The target is a nucleotidyltransferase family protein from Thermodesulfobacteriota.

Target sequence: MSPSARSITISKKSPEPVPGTMEPCDVAGIILAAGRSRRMGSNKLLLDYRGKPILQHVINTVRCSSLAPLVLVLGAEGDRVRSLVDTNGIELVDNKEHERGYGISLQTGLDALRHPCRGAMFLLGDQPLVTPATLGRLLAAFDAEPDRWVAPSYLGRRGNPVITPSCWFDKIYALTGDSGPRAHLKDPAARLKLVEVDDEGVVFDIDRPEDYERLCRM

Starting nanobody, numbered sequentially along its chain: QVQLVESGGGLVQAGGSLRLSCAASGFTFRYYNMGWYRQAPGKQRELVAAISSGGITDYADFVKGRFTISRGNAKNTVYLQMNSLSVEDTAVYYCATTLHGRLRLSPVSYWGQGTQVTVSS

Backbone model:
Amino acid sequence: MSPSARSITISKKSPEPVPGTMEPCDVAGIILAAGRSRRMGSNKLLLDYRGKPILQHVINTVRCSSLAPLVLVLGAEGDRVRSLVDTNGIELVDNKEHERGYGISLQTGLDALRHPCRGAMFLLGDQPLVTPATLGRLLAAFDAEPDRWVAPSYLGRRGNPVITPSCWFDKIYALTGDSGPRAHLKDPAARLKLVEVDDEGVVFDIDRPEDYERLCRM
Amino acid sequence: QVQLVESGGGLVQAGGSLRLSCAASGFTFRYYNMGWYRQAPGKQRELVAAISSGGITDYADFVKGRFTISRGNAKNTVYLQMNSLSVEDTAVYYCATTLHGRLRLSPVSYWGQGTQVTVSS
């Protein structure tokens, strides 16, 4: 809630801070839903799973967490998503340059943050099986060491969502739009903290029709 | 109560050096990007240098390698080392906190009161 837009013409008196905005209190939740569903023949995020769109399951899980603020990054079909998904309490932003890649969606999500955050959790809109307990485990690991990146592991496989500490946000802005946070996870300076979870959802995303068929048997 | 208190300004001869300090309190310093701005008489306030919470720096073109921004680890302090000063550097220098994100275009969240730097020929 920082309304300062006065970086060019500024009086000697400081602008009044928005109450509570100078003290980071939480980890932001940024749901990435700007990708295309080319291999699915339709928008995979709007496919039905247990009576709700796939994306709605991700939103519901994030709402059960302590993540704040919440941001949903939309792409070309943003209007349709808005009409079919309950996004109450979530700030929606459009990545108008979504075709330029994954990194631009991350930057779009960070640009929506109005207040300082300790970090940002980036969640994929096509991982409906990730549980609130997993988010809690990741957040607890991050709270213990808030300068480290945090990611889940399932049976030795690194998954999503990923927590980026705020001291690394500048490096998200340096991405050229062709890579995601994975480029930084290999940097030893990231000091990646892997959290082993009993949650296949962290490595299960919907990319092909076979993935959707498997989801529906679950 | 956020406070940013600048010090280290003063009168200096052209070619000389000054080191500005900005002591920050009232917030958790390590989560914020910090910057130095300046305002000369009759001009708009302009960015001089910025430093991210992660230590990446950015400088206005007019700095030309003469200034260095840094941040002190445990002291909640940001610094501006200013070398090879010229009369054109005369201005009030302001410490600022900026929201995380883009260094150059981030809105300023809070300003210090400023410290005068005067460079005589």

All structures and binding outcomes here are computed predictions, and none has been measured in an experiment.

Is Y32R, in the binder's CDR1, good or bad for binding? Bad: it is predicted to do worse than the starting sequence. The substitution trades an aromatic ring for a flexible, positively charged side chain. Neither version can be placed on the target with confidence, so contacts cannot explain the loss. The starting nanobody remains the parent sequence, on which new substitutions are made.

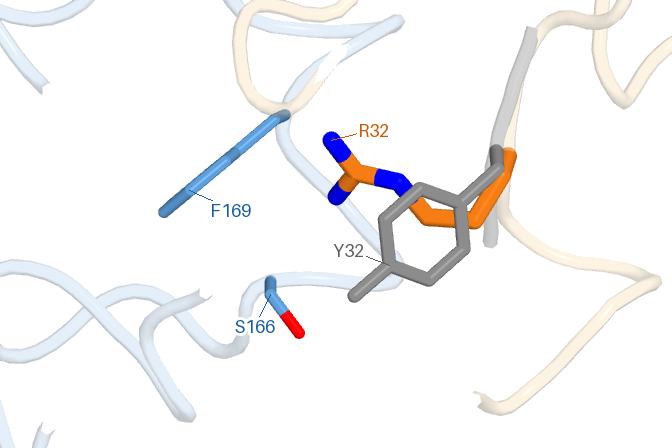
Y32R near target S166 and F169, with the old binder laid onto the new pose, the old side chain in gray, the new one in orange and target residues in blue. Dashes in these pictures mark polar contacts in a single prediction; the text goes by what most predictions agree on, which may be fewer bonds.

If a design with S53N in CDR2 were built, would it bind better than the parent sequence? Most likely yes, and by a large predicted margin. The nanobody, which had no reliable placement with serine, now settles into a pose where N53 hydrogen-bonds to the backbone of target S166. Asparagine's amide reaches farther than serine's hydroxyl and may supply a missing anchor. S53N is carried forward.

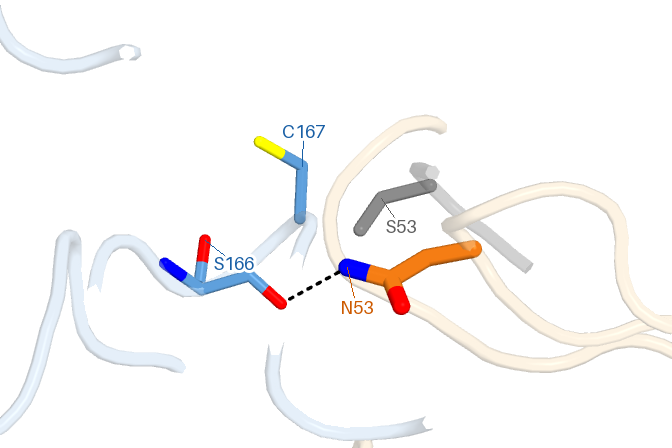
S53N beside target S166 and C167.

Do L105G and S109G, made together in CDR3, leave binding intact? Yes, and they are predicted to improve it. Binder position 105 has no stable contact before or after, whereas 109 gains a backbone-to-backbone hydrogen bond with target V18. Glycine's flexibility may let the loop lie closer, though neither substitution can be credited alone.

As the pose shifts, binder N53 exchanges its bond to the backbone of target S166 for another hydrogen bond with that residue, and binder H100 comes to rest against target D111. Binder S52 and L99 lose their packing against target D170 and R114, respectively. Both glycines are kept.

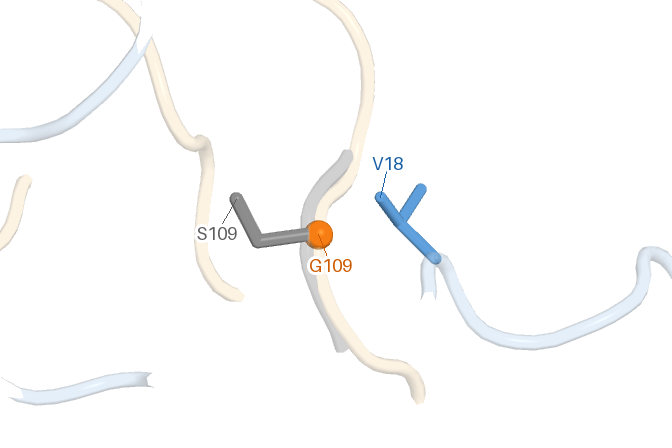
S109G beside target V18, with the old binder laid onto the new pose.

Is T98L in CDR3 good or bad for binding? Good, according to the prediction. Threonine and leucine both only graze target P116, so the direct contact explains little. The pose moves, however: binder R102 gains a hydrogen bond to target Q107, while binder H100 loses its packing against target D111. The larger, nonpolar leucine may act indirectly by repositioning the loop. T98L joins the parent sequence.

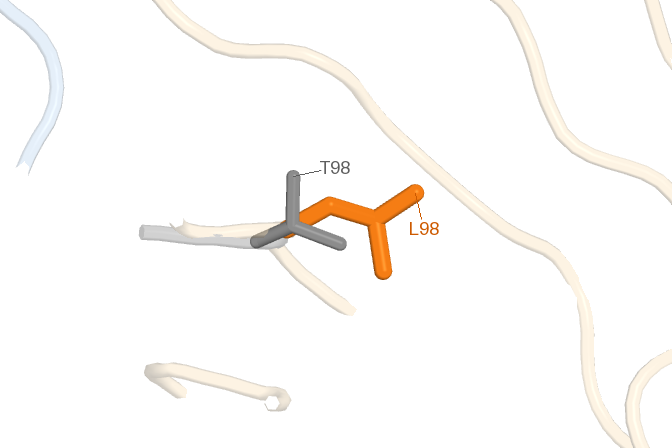
T98L, with no target residue close enough to be drawn.

Would a design carrying G105W in CDR3 beat the parent sequence? Probably not; the two are predicted to be about even. Glycine has no lasting contact, and even the large tryptophan ring only brushes target I10. The pose shifts, and binder F27 stops packing against target M22. Bulk at position 105 seems to offer little, and glycine stays.

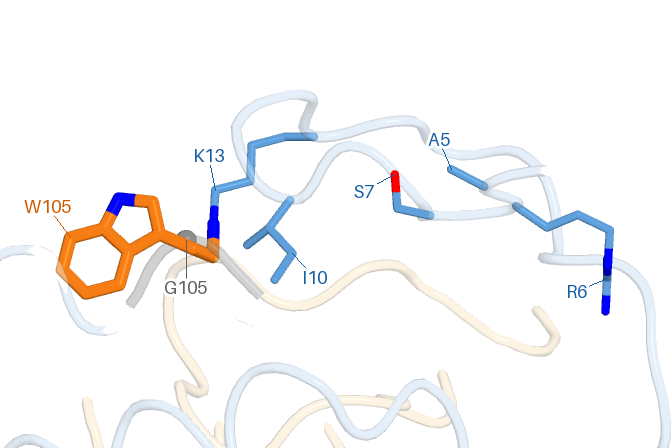
G105W near target A5, R6, S7, I10 and K13.

Does R102Q in CDR3 leave binding intact? No, predicted binding is severely impaired. The arginine forms a salt bridge with target D111, hydrogen-bonds to target Q107 and lies against target D111 and Y173. Glutamine keeps only the Y173 contact, and the altered pose also costs binder F27 its packing with target M22. This site appears to need arginine's positive charge and reach, which a shorter, neutral amide cannot provide.

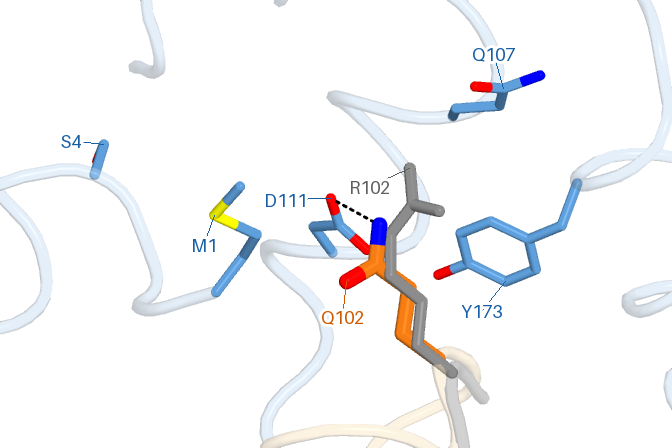
R102Q with nearby target residues, including Q107, D111 and Y173.

Is the pairing of T28V in CDR1 with R102S in CDR3 good or bad for binding? Very bad, with no dependable pose predicted. Valine resembles threonine in shape but has no hydroxyl to sustain the hydrogen bond to target E23, and T28 also rests against target P24. Serine is too short and lacks the charge to replace arginine at target Q107, D111 and Y173. Given R102Q, losing the arginine could account for much of the damage, but the share due to T28V is unknown.

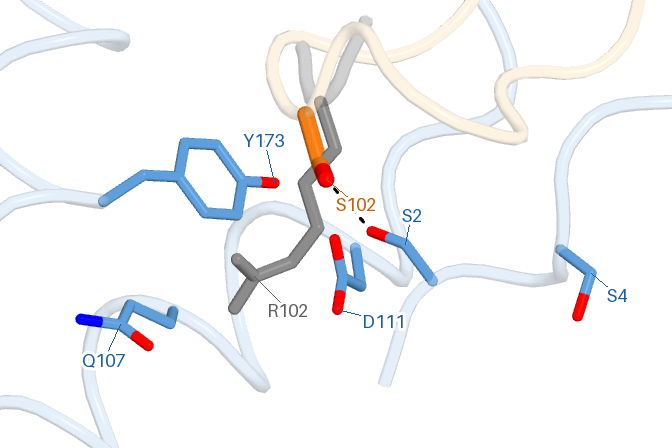
R102S with nearby target residues, including Q107, D111 and Y173.

If L99Y were introduced into CDR3, would that design outperform the parent sequence? Probably not; it is expected to fall short. Leucine lightly touches target R114, H115 and P116, whereas tyrosine skims only R114. Binder H100 gains packing against target P116 and F169 in the shifted pose, so the contacts do not clearly explain the decline. The rigid ring may fit this part of the loop less well, and leucine is retained.

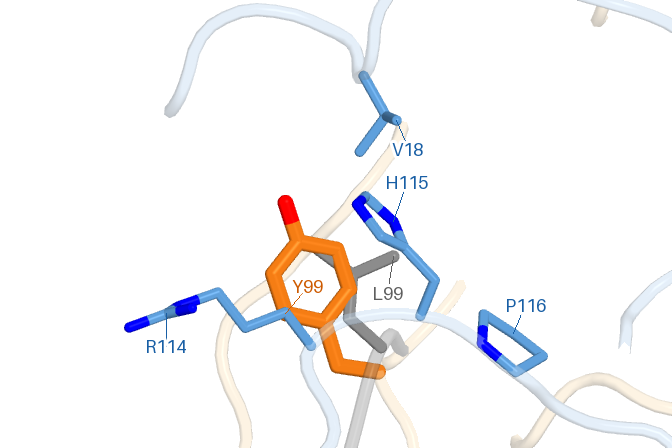
L99Y near target V18, R114, H115 and P116.

Does binding survive G54M in CDR2 combined with L99Y in CDR3? No, the prediction is far worse. In the parent sequence, G54 sits at the edge of target C167 and D170, and L99 brushes target R114 through P116. The new design cannot be reliably placed at all. Since L99Y alone costs less, methionine probably adds harm, perhaps by crowding CDR2 or restricting a turn that glycine permits.

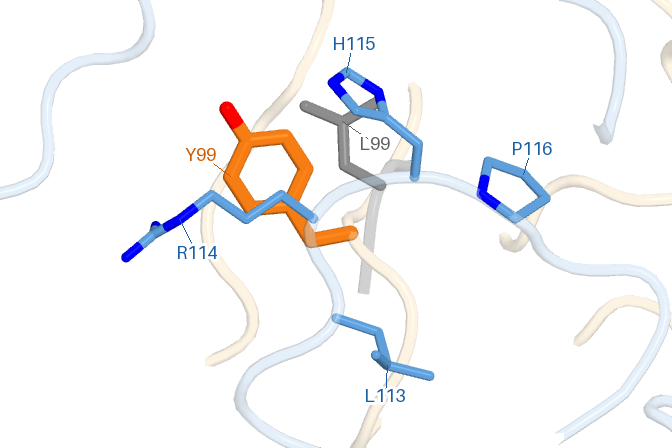
L99Y in the double substitution, near target L113, R114, H115 and P116.

Is G109D in CDR3 good or bad for binding? Bad, as modelled. Glycine makes glancing contact with target P17 and V18, but aspartate finds no steady partner, and the pose moves. A charged side chain may be unwelcome beside these nonpolar residues, or the loop may need glycine's freedom to approach them. G109 stays.

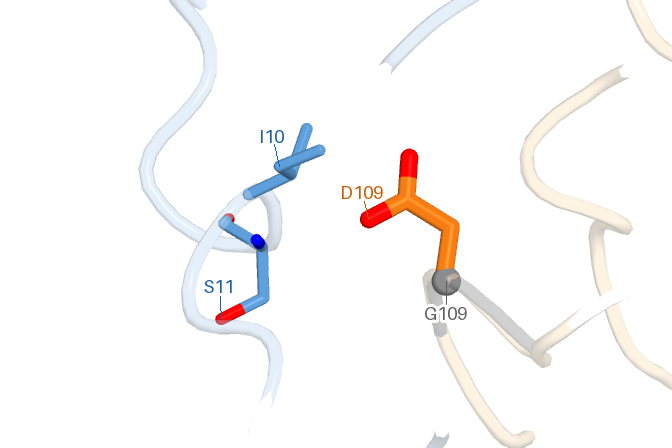
G109D near target I10 and S11, with the old binder laid onto the new pose.

Would a design with H100I in CDR3 bind more tightly than the parent sequence? Probably not; its computed binding is weaker. Histidine hydrogen-bonds to the backbone of target L113 and leans against target R114, while isoleucine only grazes target D111 and L113. The pose shifts, and binder R102 loses its hydrogen bond to target Q107. A flat, polar ring seems to suit this spot better than a branched hydrocarbon.

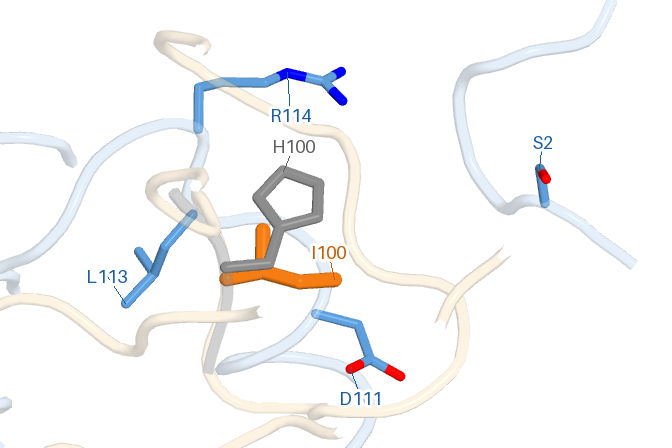
H100I near target S2, D111, L113 and R114.

Does I56S in CDR2 leave binding intact? Yes, and predicted binding improves. Isoleucine simply rests against target D170. Serine keeps that contact and adds hydrogen bonds to D170 through both its backbone and its side chain. A small hydroxyl-bearing residue is a natural partner for a carboxylate, which likely explains the gain. I56S becomes part of the parent sequence.

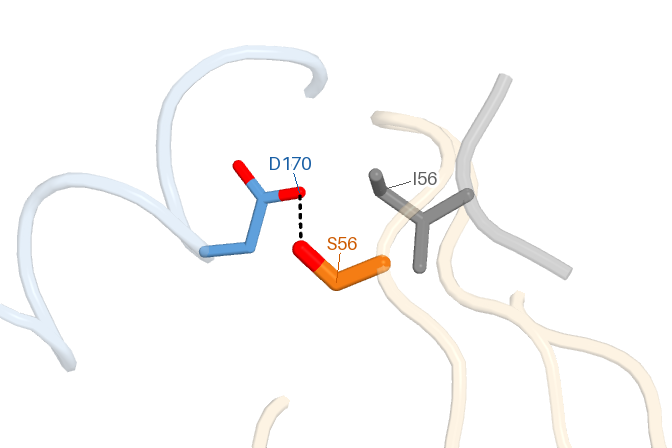
I56S beside target D170.

Is Y110F in CDR3 good or bad for binding? Neither: the prediction is about the same. Removing tyrosine's hydroxyl removes a hydrogen bond to the backbone of target V18, but the pose adjusts and phenylalanine settles against target M22. The new nonpolar contact may offset the lost bond. With no clear gain, the parent sequence keeps Y110.

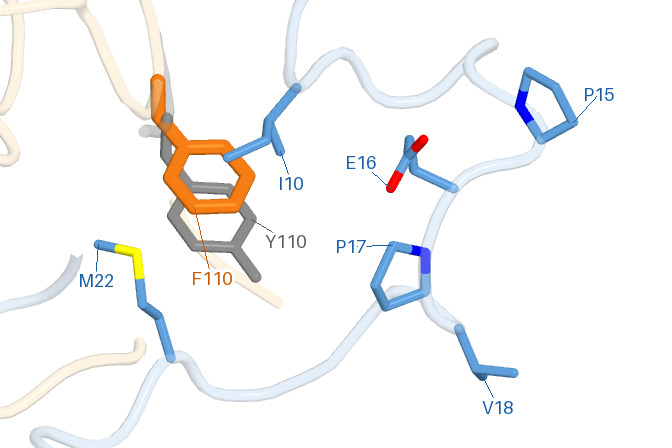
Y110F with nearby target residues, including P17, V18 and M22.

If a design with Y31H in CDR1 were built, would it beat the parent sequence? Probably not; it is predicted to fall far short. Tyrosine lies against target P24 and R118, and the smaller histidine holds only P24. As the pose changes, binder S56 loses its backbone hydrogen bond to target D170 and binder H100 its packing with target R114. The larger ring may therefore help seat the other loops as well as its own.

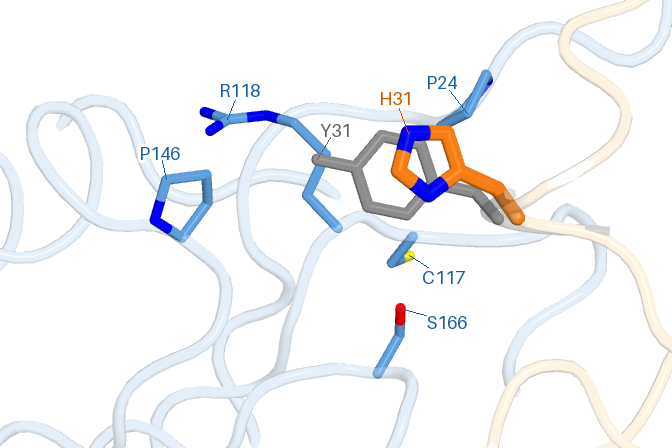
Y31H near target P24, C117, R118, P146 and S166.

Does F27Q in CDR1 leave binding intact? No, it weakens the modelled binding. Phenylalanine only skims target M22 and E23, and glutamine makes no consistent contact. More is lost elsewhere as the pose moves: binder T28 gives up its hydrogen bond to target E23, and binder Y31 and H100 no longer pack against target P24 and R114, respectively. This suggests that the ring supports the shape of CDR1.

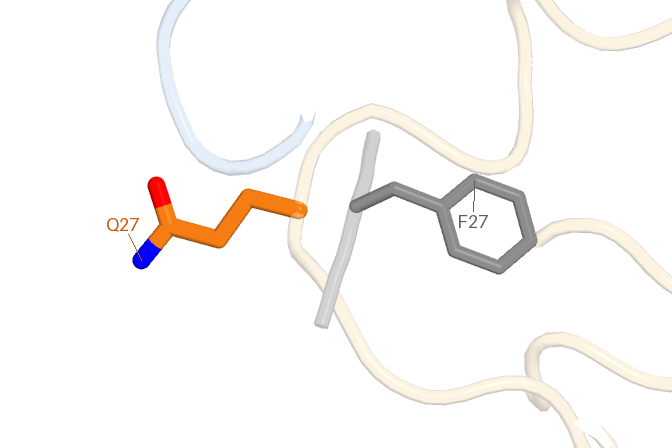
F27Q, with the old binder laid onto the new pose and no target residue close enough to be drawn.

Is S52R in CDR2 good or bad for binding? It is predicted to be very bad. Serine hydrogen-bonds to target D170. Arginine presses against target D170 and Y173 but forms no salt bridge, despite its complementary charge. The pose shifts, and binder H100 loses its packing against target R114. The long side chain probably lacks room to aim its charged end at the carboxylate.

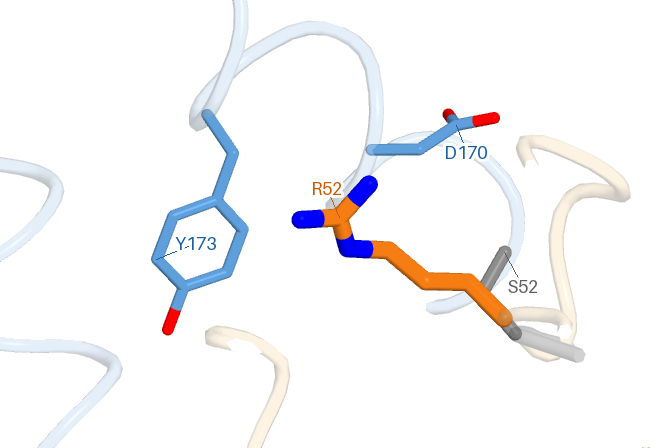
S52R beside target D170 and Y173.

Would a design combining S52R and G54M in CDR2 outperform the parent sequence? Probably not; its expected binding is far poorer. In the parent sequence, S52 bonds to target D170 and G54 lightly touches target C167 and D170. With both enlarged, no trustworthy pose emerges, which is consistent with crowding. S52R is already very damaging alone, although it still yields a pose, so methionine may compound the problem.

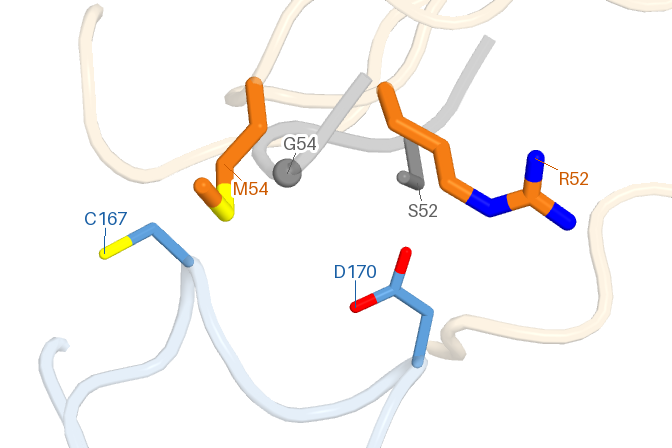
S52R and G54M beside target C167 and D170.

The best design overall carries S53N, I56S, T98L, L105G and S109G. It is predicted to bind far better than the starting nanobody, with a confidently modelled interface.

Final sequence: QVQLVESGGGLVQAGGSLRLSCAASGFTFRYYNMGWYRQAPGKQRELVAAISNGGSTDYADFVKGRFTISRGNAKNTVYLQMNSLSVEDTAVYYCATLLHGRLRGSPVGYWGQGTQVTVSS

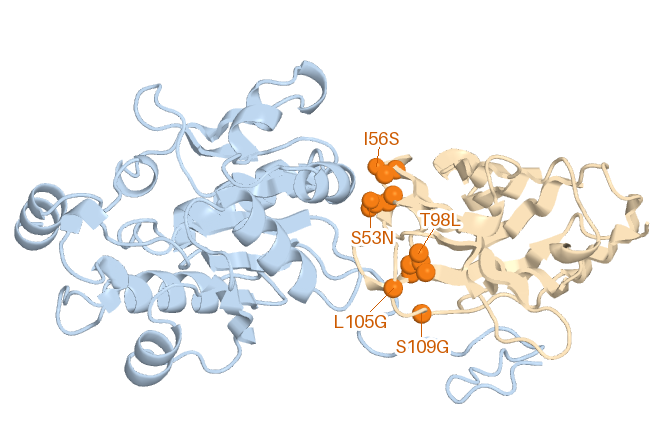
The final complex, with the target in pale blue, the binder in pale orange and the side chains that differ from the start as orange spheres.

Against this target, the predictions favor a compact, polar CDR2. Binder N53 offers an amide to target S166, while binder S52 and S56 offer small hydrogen-bonding side chains to target D170. Arginine at 52 is strongly disfavored. Methionine at 54 also looks harmful, although it appears only alongside other substitutions.

In CDR3, they favor a long, positively charged R102 to pair with target D111 and lie against target Y173, and a histidine at 100 against target R114. Glutamine at 102 and isoleucine at 100 are best avoided. Leucine is preferred to threonine at 98 and to tyrosine at 99, and glycine to aspartate at 109. There is more latitude at 105, which accepts glycine or tryptophan, and at 110, where tyrosine bonds to the backbone of target V18 but phenylalanine does about as well.

In CDR1, they favor large aromatic rings, with Y31 against target P24 and R118 and F27 apparently supporting the loop. Binder T28 also hydrogen-bonds to target E23, binder R30 forms a salt bridge with target D147, and binder Y32 rests against target P116, though the separate worth of these contacts is untested in the final pose. Across the loops, a residue that hardly touches the target is not necessarily free to change, because replacing it can disturb predicted contacts elsewhere.